# Tuning a nanobody against an MSBL1 thioredoxin domain-containing protein

The target is a thioredoxin domain-containing protein from candidate division MSBL1, possibly just one domain of it: MDDTVELNDKNFVEEVLEHDGPVFVDFWGSWCTACQQMEPVVTELEKKYDGEEIKIGHLNIDKNPQISSKYEIEETPTHILFENGEVVERQMGAMAKRQLEKMFQKVLDG

The starting binder is a nanobody (VHH): DVQLVESGGGLVQPGGSLRLSCAASESTLSRYLIAWYRQGPGEQRELVAVILSSGITFYADSVKGRFTISRDNAKNMVYLLMSNLRPEDTAVYYCNRRRNAPWGQGTQVTVSS

Predicted structure:
């Protein structure tokens, strides 16, 4: 079962803010080389944590200006962890798999 | 969990305004996302507006431009200012901090002539 969702301006509130539990959001851009480099790392972690109590979503900032503006996304990729609708951690720029795993473990540890 | 109490509902004519209040009895609201929901006759409960602890707000399309959610941390209150009310806004209104938290009794808003 895949807990990954494509996020947009219309579904963000329902999928992220109303979600009971942690949500990891990958903010990416269409012309973002670092986002392309991160894609396999994020995909690997999605598979590894499939079945865990963490929801993963992806949001294209070029197609979703309302959410991107509200969270002031100034560079991509940007990764934000939400829990119960509030930001728990925010990391701008590409990062190593180990760093992403630390973000996941932080919310899974509760 | 946070215990929340809704108030401020009533009967209002179309085009009128009403301000709903959301209060906590023993908890500080400033740390929480607070959302207003409503449930009309024969309908499922729907999200109306959200305010985050940061002050970021979101609105359902059906109320955007007419409703304003706000928070007053000094008074430990969250408000929903409803303007230009329509008969379809008739519902019981609830505030809550998350979907699986206990629901209050709500406050009835009735828009009719």

The site combines the target's helical residues Val13, Leu17, Glu18, Gln66, Ile67, Lys70 and Tyr71, loop residues Lys10, Asp20, Asn84 and Gly85, and strand residue Glu86. Numbering is sequential along each chain and follows no antibody scheme.

All structures and binding effects here are computed rather than measured. Each variant carries substitutions in the binder and is compared with the template, the best design so far.

## 1. Position 52

Changing leucine 52 to threonine increases predicted affinity. In CDR2, Leu52 only grazes the target's Leu17, Tyr71, Gly85 and Glu86, and Thr52 keeps light contact with the last two. No new bond explains the gain, though a smaller, polar side chain may sit more comfortably beside Glu86. This variant becomes the template.

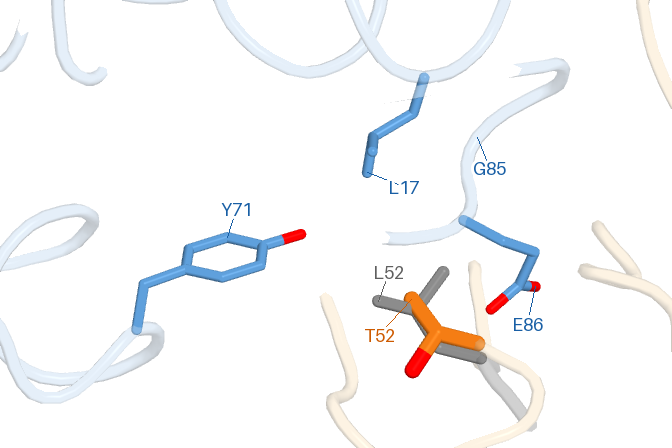
Leucine 52 to threonine, with the old side chain in gray, the new one in orange, and target Leu17, Tyr71, Gly85 and Glu86 in blue. Each close-up shows one of several predicted models, with close polar atoms joined by dashes; the text follows the consensus of the predictions, so the two can differ.

## 2. Positions 31 and 52

With arginine 31 to tryptophan and threonine 52 to leucine, predicted affinity decreases sharply. Arg31 in CDR1 and Thr52 both lie lightly against the target's Glu86, and the variant has no reliable docked arrangement. Leu52 already allows a modelled interface in the starting design, which casts suspicion on trading a positive charge for a bulky ring near that acid.

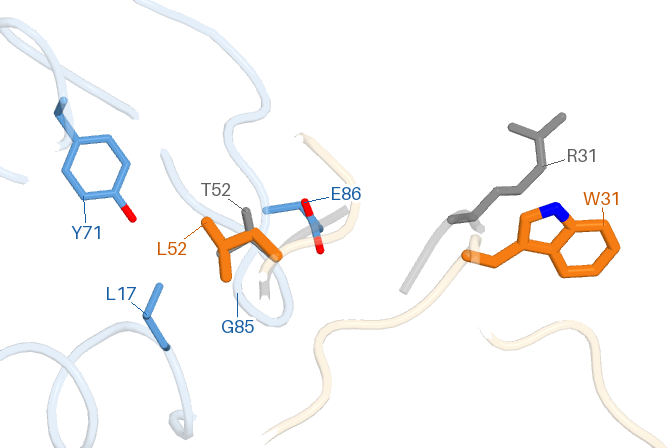
Arginine 31 to tryptophan and threonine 52 to leucine, with target Leu17, Tyr71, Gly85 and Glu86.

## 3. Position 99

Arginine 99 to histidine decreases predicted affinity. In CDR3, Arg99 forms a salt bridge with the target's Glu18. The shorter, mostly neutral histidine instead rests against Glu18 and hydrogen-bonds to its backbone, while binder Arg98 gains a hydrogen bond to target Asn84. In this template, those contacts apparently fall short of replacing the charge pair.

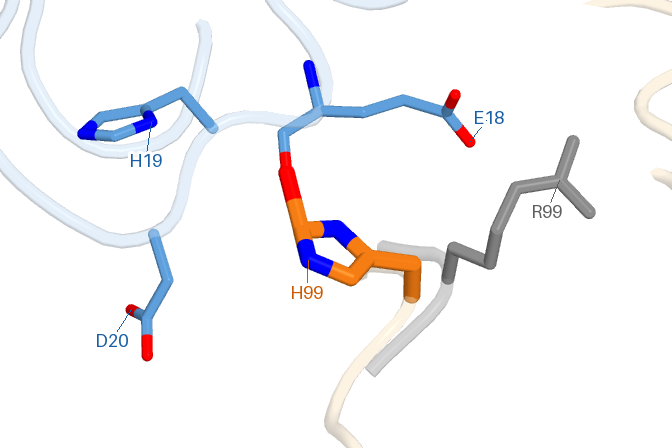
Arginine 99 to histidine, with target Glu18, His19 and Asp20.

## 4. Positions 33 and 99

Predicted affinity decreases steeply when leucine 33 to asparagine is paired with arginine 99 to glycine. In the template, CDR1's Leu33 lies against target Leu17 and Gly85 and makes a backbone hydrogen bond with Glu86. The variant gives up both this hydrophobic side chain and the Glu18 salt bridge, and cannot be placed with confidence. Either loss could be responsible.

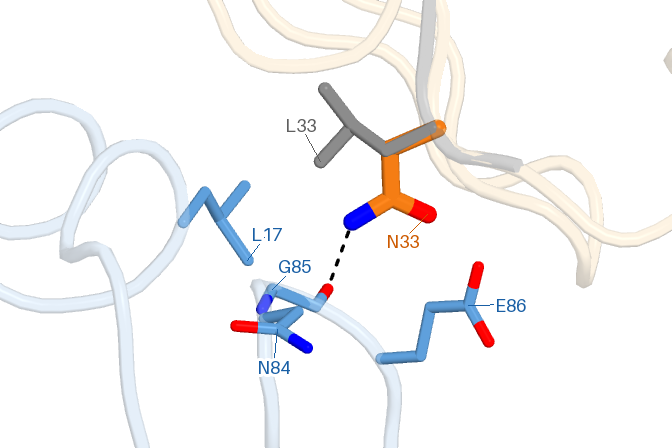
Leucine 33 to asparagine, with target Leu17, Asn84, Gly85 and Glu86.

## 5. Positions 56 and 98

Combining isoleucine 56 to methionine with arginine 98 to histidine decreases predicted affinity. Met56 in CDR2 covers the target's Lys70 and Tyr71, as isoleucine does. In CDR3, Arg98's salt bridge to target Asp20 gives way to faint histidine contacts with Glu18 and Asp20. Binder Leu33 also loses its Gly85 contact and Glu86 hydrogen bond, so the cost cannot be assigned to one change.

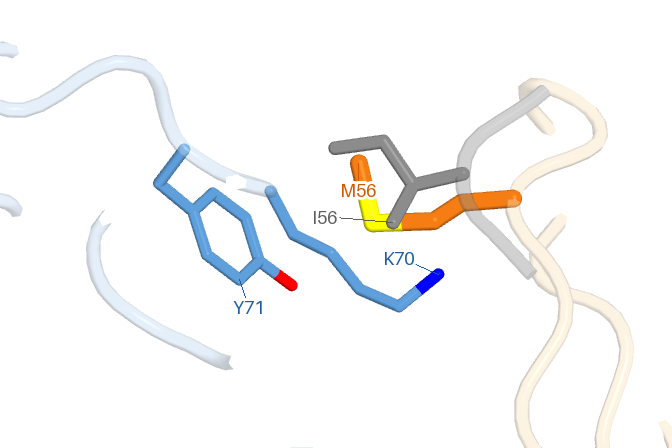
Isoleucine 56 to methionine, with target Lys70 and Tyr71.

## 6. Positions 33 and 53

Leucine 33 to methionine together with serine 53 to glycine increases predicted affinity. Met33 retains the contact with target Leu17 and the backbone hydrogen bond with Glu86, but no longer leans on Gly85. Gly53 in CDR2 keeps serine's backbone bond to Glu86 and drops the other hydrogen bond. These losses do not explain the gain, although added flexibility might ease the fit. Both substitutions enter the template.

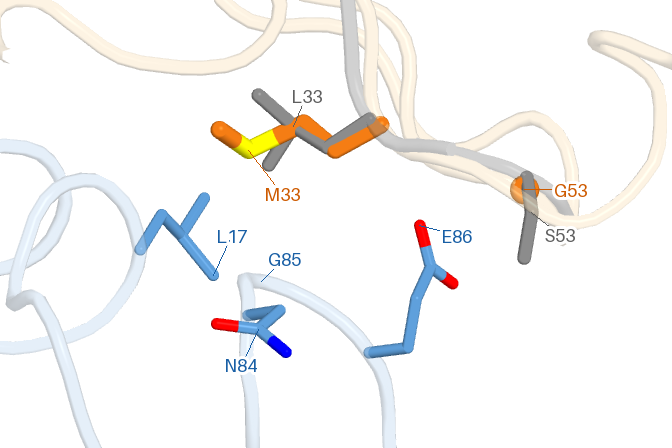
Leucine 33 to methionine and serine 53 to glycine, with target Leu17, Asn84, Gly85 and Glu86.

## 7. Position 99

On the updated template, arginine 99 to histidine again decreases predicted affinity. His99 lies against the target's Glu18 with neither a salt bridge nor a hydrogen bond, so little seems to compensate for the missing charge.

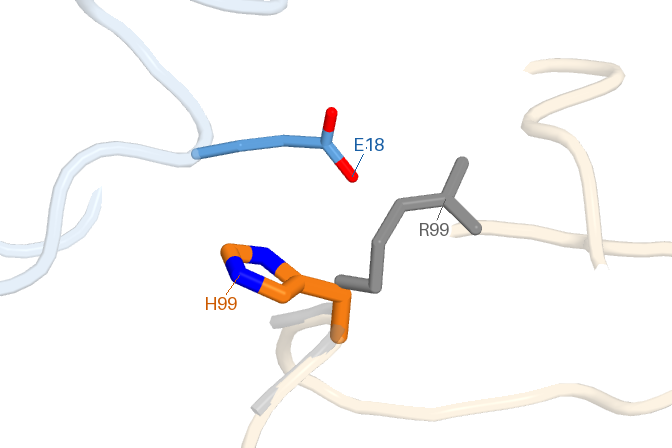
Arginine 99 to histidine, with target Glu18.

## 8. Position 58

A large decrease in predicted affinity follows from phenylalanine 58 to valine. This CDR2 ring spans the target's Val13, Leu17, Ile67, Lys70 and Tyr71, whereas valine reaches only Val13 and Lys70. The binder also loses Met33's bond to Glu86 and Arg98's salt bridge to Asp20, while its Lys64 gains a hydrogen bond to target Gln66. The ring probably helps seat the whole interface.

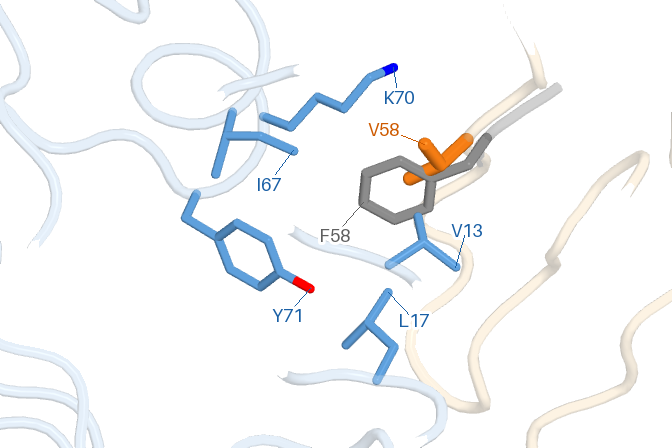
Phenylalanine 58 to valine, with target Val13, Leu17, Ile67, Lys70 and Tyr71.

## 9. Positions 56 and 58

Making both isoleucine 56 to valine and phenylalanine 58 to glycine decreases predicted affinity greatly. No dependable complex emerges. Both original side chains cover the target's Lys70 and Tyr71, and shrinking them removes much hydrophobic surface. Variant 8 suggests that losing the ring could suffice, leaving Val56's effect unknown.

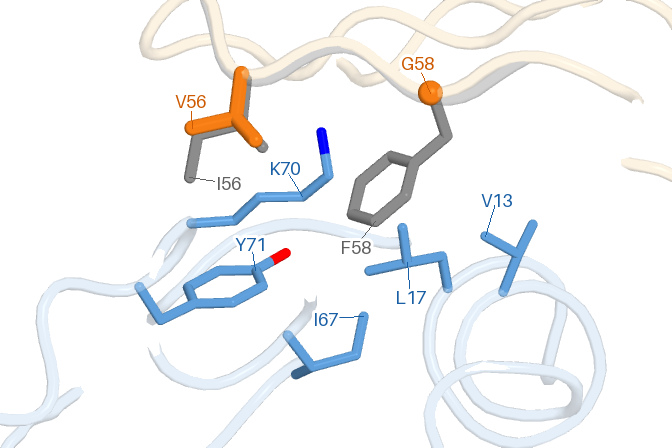
Isoleucine 56 to valine and phenylalanine 58 to glycine, laid onto the earlier design's pose, with target Val13, Leu17, Ile67, Lys70 and Tyr71.

## 10. Position 56

For isoleucine 56 to tyrosine, predicted affinity decreases dramatically. Ile56 fits against the target's Lys70 and Tyr71, but with tyrosine the binder finds no convincing placement. Since methionine preserves those contacts in variant 5, a broad, rigid ring may be the wrong shape here.

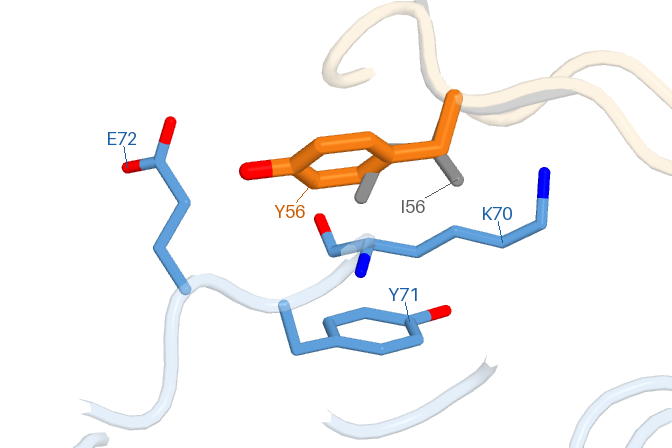
Isoleucine 56 to tyrosine, laid onto the earlier design's pose, with target Lys70, Tyr71 and Glu72.

## 11. Position 50

Valine 50 to tyrosine brings a steep decrease in predicted affinity. Val50 in CDR2 just brushes the target's Val13, and the variant yields no trustworthy pose. Whatever room surrounds the valine is probably too limited for an aromatic ring with a polar tip.

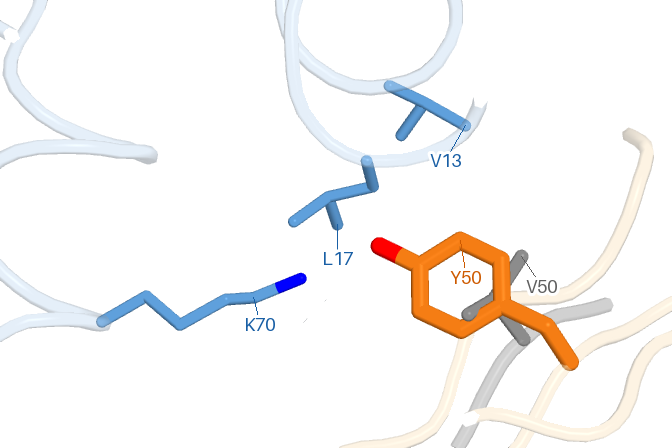
Valine 50 to tyrosine, with target Val13, Leu17 and Lys70.

## 12. Positions 33 and 52

When methionine 33 to arginine accompanies threonine 52 to alanine, predicted affinity decreases severely. The binding mode becomes uncertain. Arginine brings charge where Met33 meets the target's hydrophobic Leu17, and alanine shortens a side chain that skims Leu17, Tyr71, Gly85 and Glu86. Burying that charge is a plausible problem, but neither substitution is tested alone.

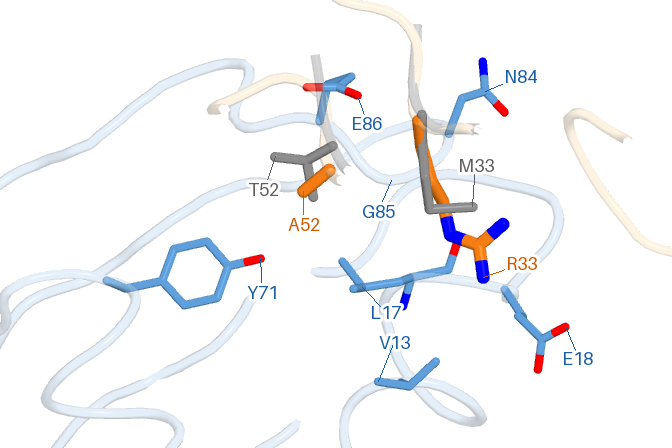
Methionine 33 to arginine and threonine 52 to alanine, laid onto the earlier design's pose, with target Val13, Leu17, Glu18, Tyr71, Asn84, Gly85 and Glu86.

## 13. Positions 50 and 98

Predicted affinity increases with valine 50 to leucine plus arginine 98 to glycine. Leu50 settles against the target's Leu17, replacing valine's marginal contact with Val13. Gly98 gives up the Asp20 salt bridge and makes no stable contact. Elsewhere, binder Arg99 adds packing against Glu18, and Phe58 loses its contact with Tyr71.

Better hydrophobic filling, a more flexible CDR3, or both could account for the gain. The pair is carried into the template.

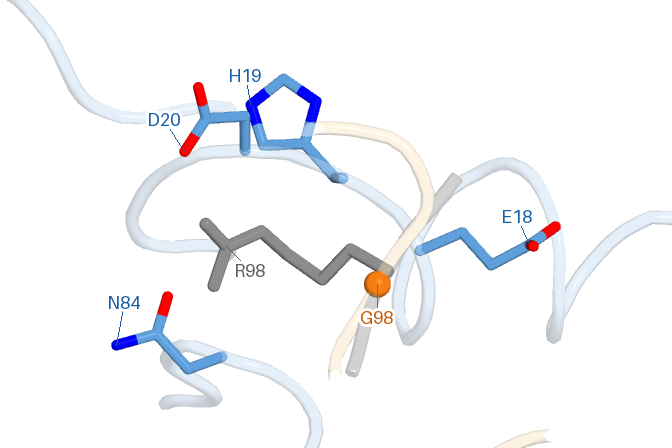
Arginine 98 to glycine, with target Glu18, His19, Asp20 and Asn84.

## 14. Position 99

In this background, arginine 99 to histidine leaves predicted affinity about the same. The Glu18 salt bridge goes, but His99 hydrogen-bonds to the target backbone at Leu17 and His19 and nestles against Glu18, Asp20 and Asn84. This richer network, perhaps made accessible by Gly98, seems to provide the compensation missing in variants 3 and 7. The template keeps Arg99.

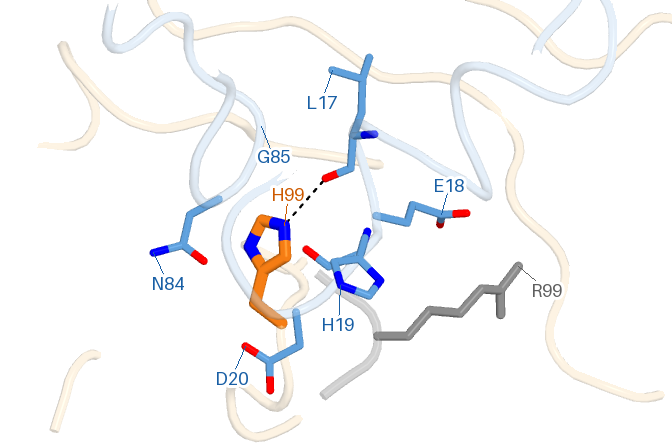
Arginine 99 to histidine, with the old binder laid onto the new pose and target Leu17, Glu18, His19, Asp20, Asn84 and Gly85.

## 15. Positions 99 and 100

Arginine 99 to histidine with asparagine 100 to glycine has little effect on predicted affinity. His99 makes the same contacts as in variant 14, while CDR3's position 100 loses its hydrogen bond and packing with target Asp20. The similar outcomes suggest that Asn100 contributes little alongside His99. Neither substitution is kept.

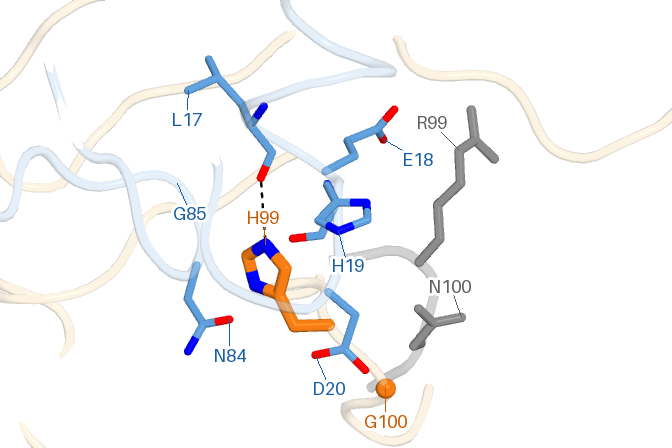
Arginine 99 to histidine and asparagine 100 to glycine, with the old binder laid onto the new pose and target Leu17, Glu18, His19, Asp20, Asn84 and Gly85.

## 16. Positions 32 and 100

After tyrosine 32 to glutamine and asparagine 100 to glycine, predicted affinity holds roughly steady. Either side chain at CDR1 position 32 only skims the target's Glu86. Gly100 again gives up the Asp20 contacts, which appear dispensable with Arg99 too. The template is unchanged.

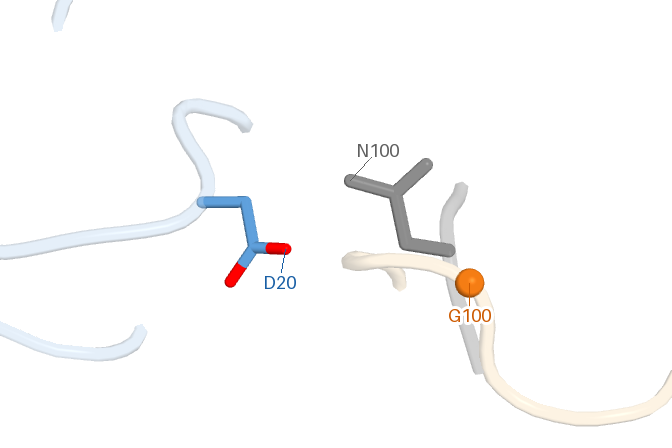
Asparagine 100 to glycine, with target Asp20.

## 17. Position 58

Repeating phenylalanine 58 to valine on the current template decreases predicted affinity by a wide margin. Valine keeps the target's Val13 and Lys70 but loses Leu17 and Ile67. Even with binder Leu50 present, this patch seems to need the ring's reach.

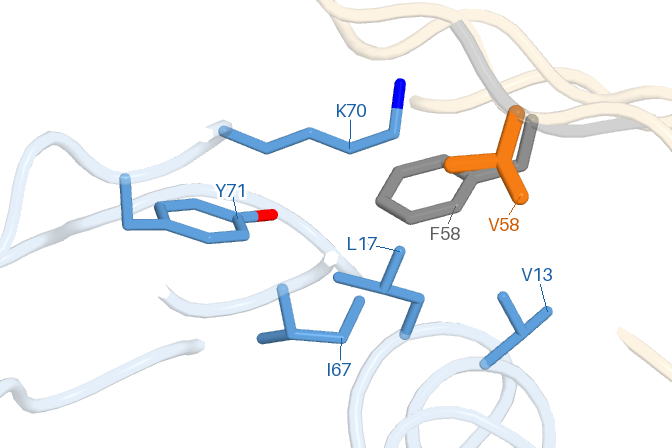
Phenylalanine 58 to valine, with target Val13, Leu17, Ile67, Lys70 and Tyr71.

## What the target wants from a binder

The best design is variant 13: DVQLVESGGGLVQPGGSLRLSCAASESTLSRYMIAWYRQGPGEQRELVALITGSGITFYADSVKGRFTISRDNAKNMVYLLMSNLRPEDTAVYYCNRGRNAPWGQGTQVTVSS

It carries Met33, Leu50, Thr52, Gly53 and Gly98. Its predicted affinity is far above the starting design's, and its modelled interface is moderately confident.

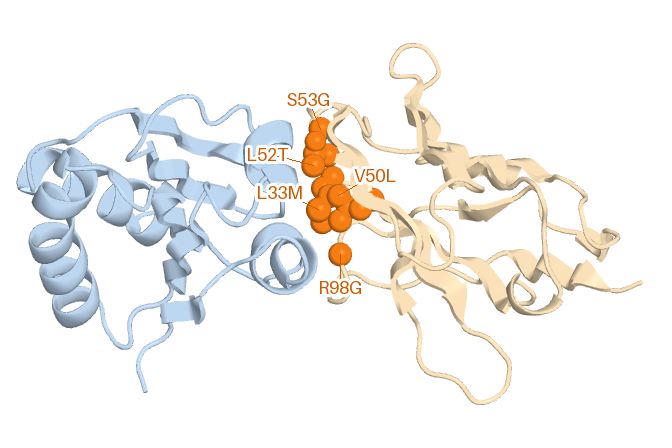
The whole final complex, with the target in pale blue, the binder in pale orange, and side chains that differ from the start as orange spheres.

The predictions favor close hydrophobic coverage of the target's helices. Binder Phe58 spans Val13, Leu17, Ile67 and Lys70, aliphatic Met33 and Leu50 converge on Leu17, and Ile56 covers Lys70 and Tyr71. At nearby position 52, the smaller threonine is preferred to leucine.

Polar contacts surround this core in the model. Binder Met33 and Gly53 make backbone hydrogen bonds with target Glu86, and Thr57 makes one with Lys70. Target Glu18 takes a hydrogen bond from framework Tyr37 and a salt bridge from Arg99. Histidine matches that arginine only in the background containing Leu50 and Gly98. The contacts from binder positions 98 and 100 to target Asp20 appear expendable.

The predictions argue most clearly against shrinking Phe58 or putting tyrosine at 50 or 56. Tryptophan at 31 and polar or charged side chains at 33 also look unfavorable, though that evidence comes from paired substitutions.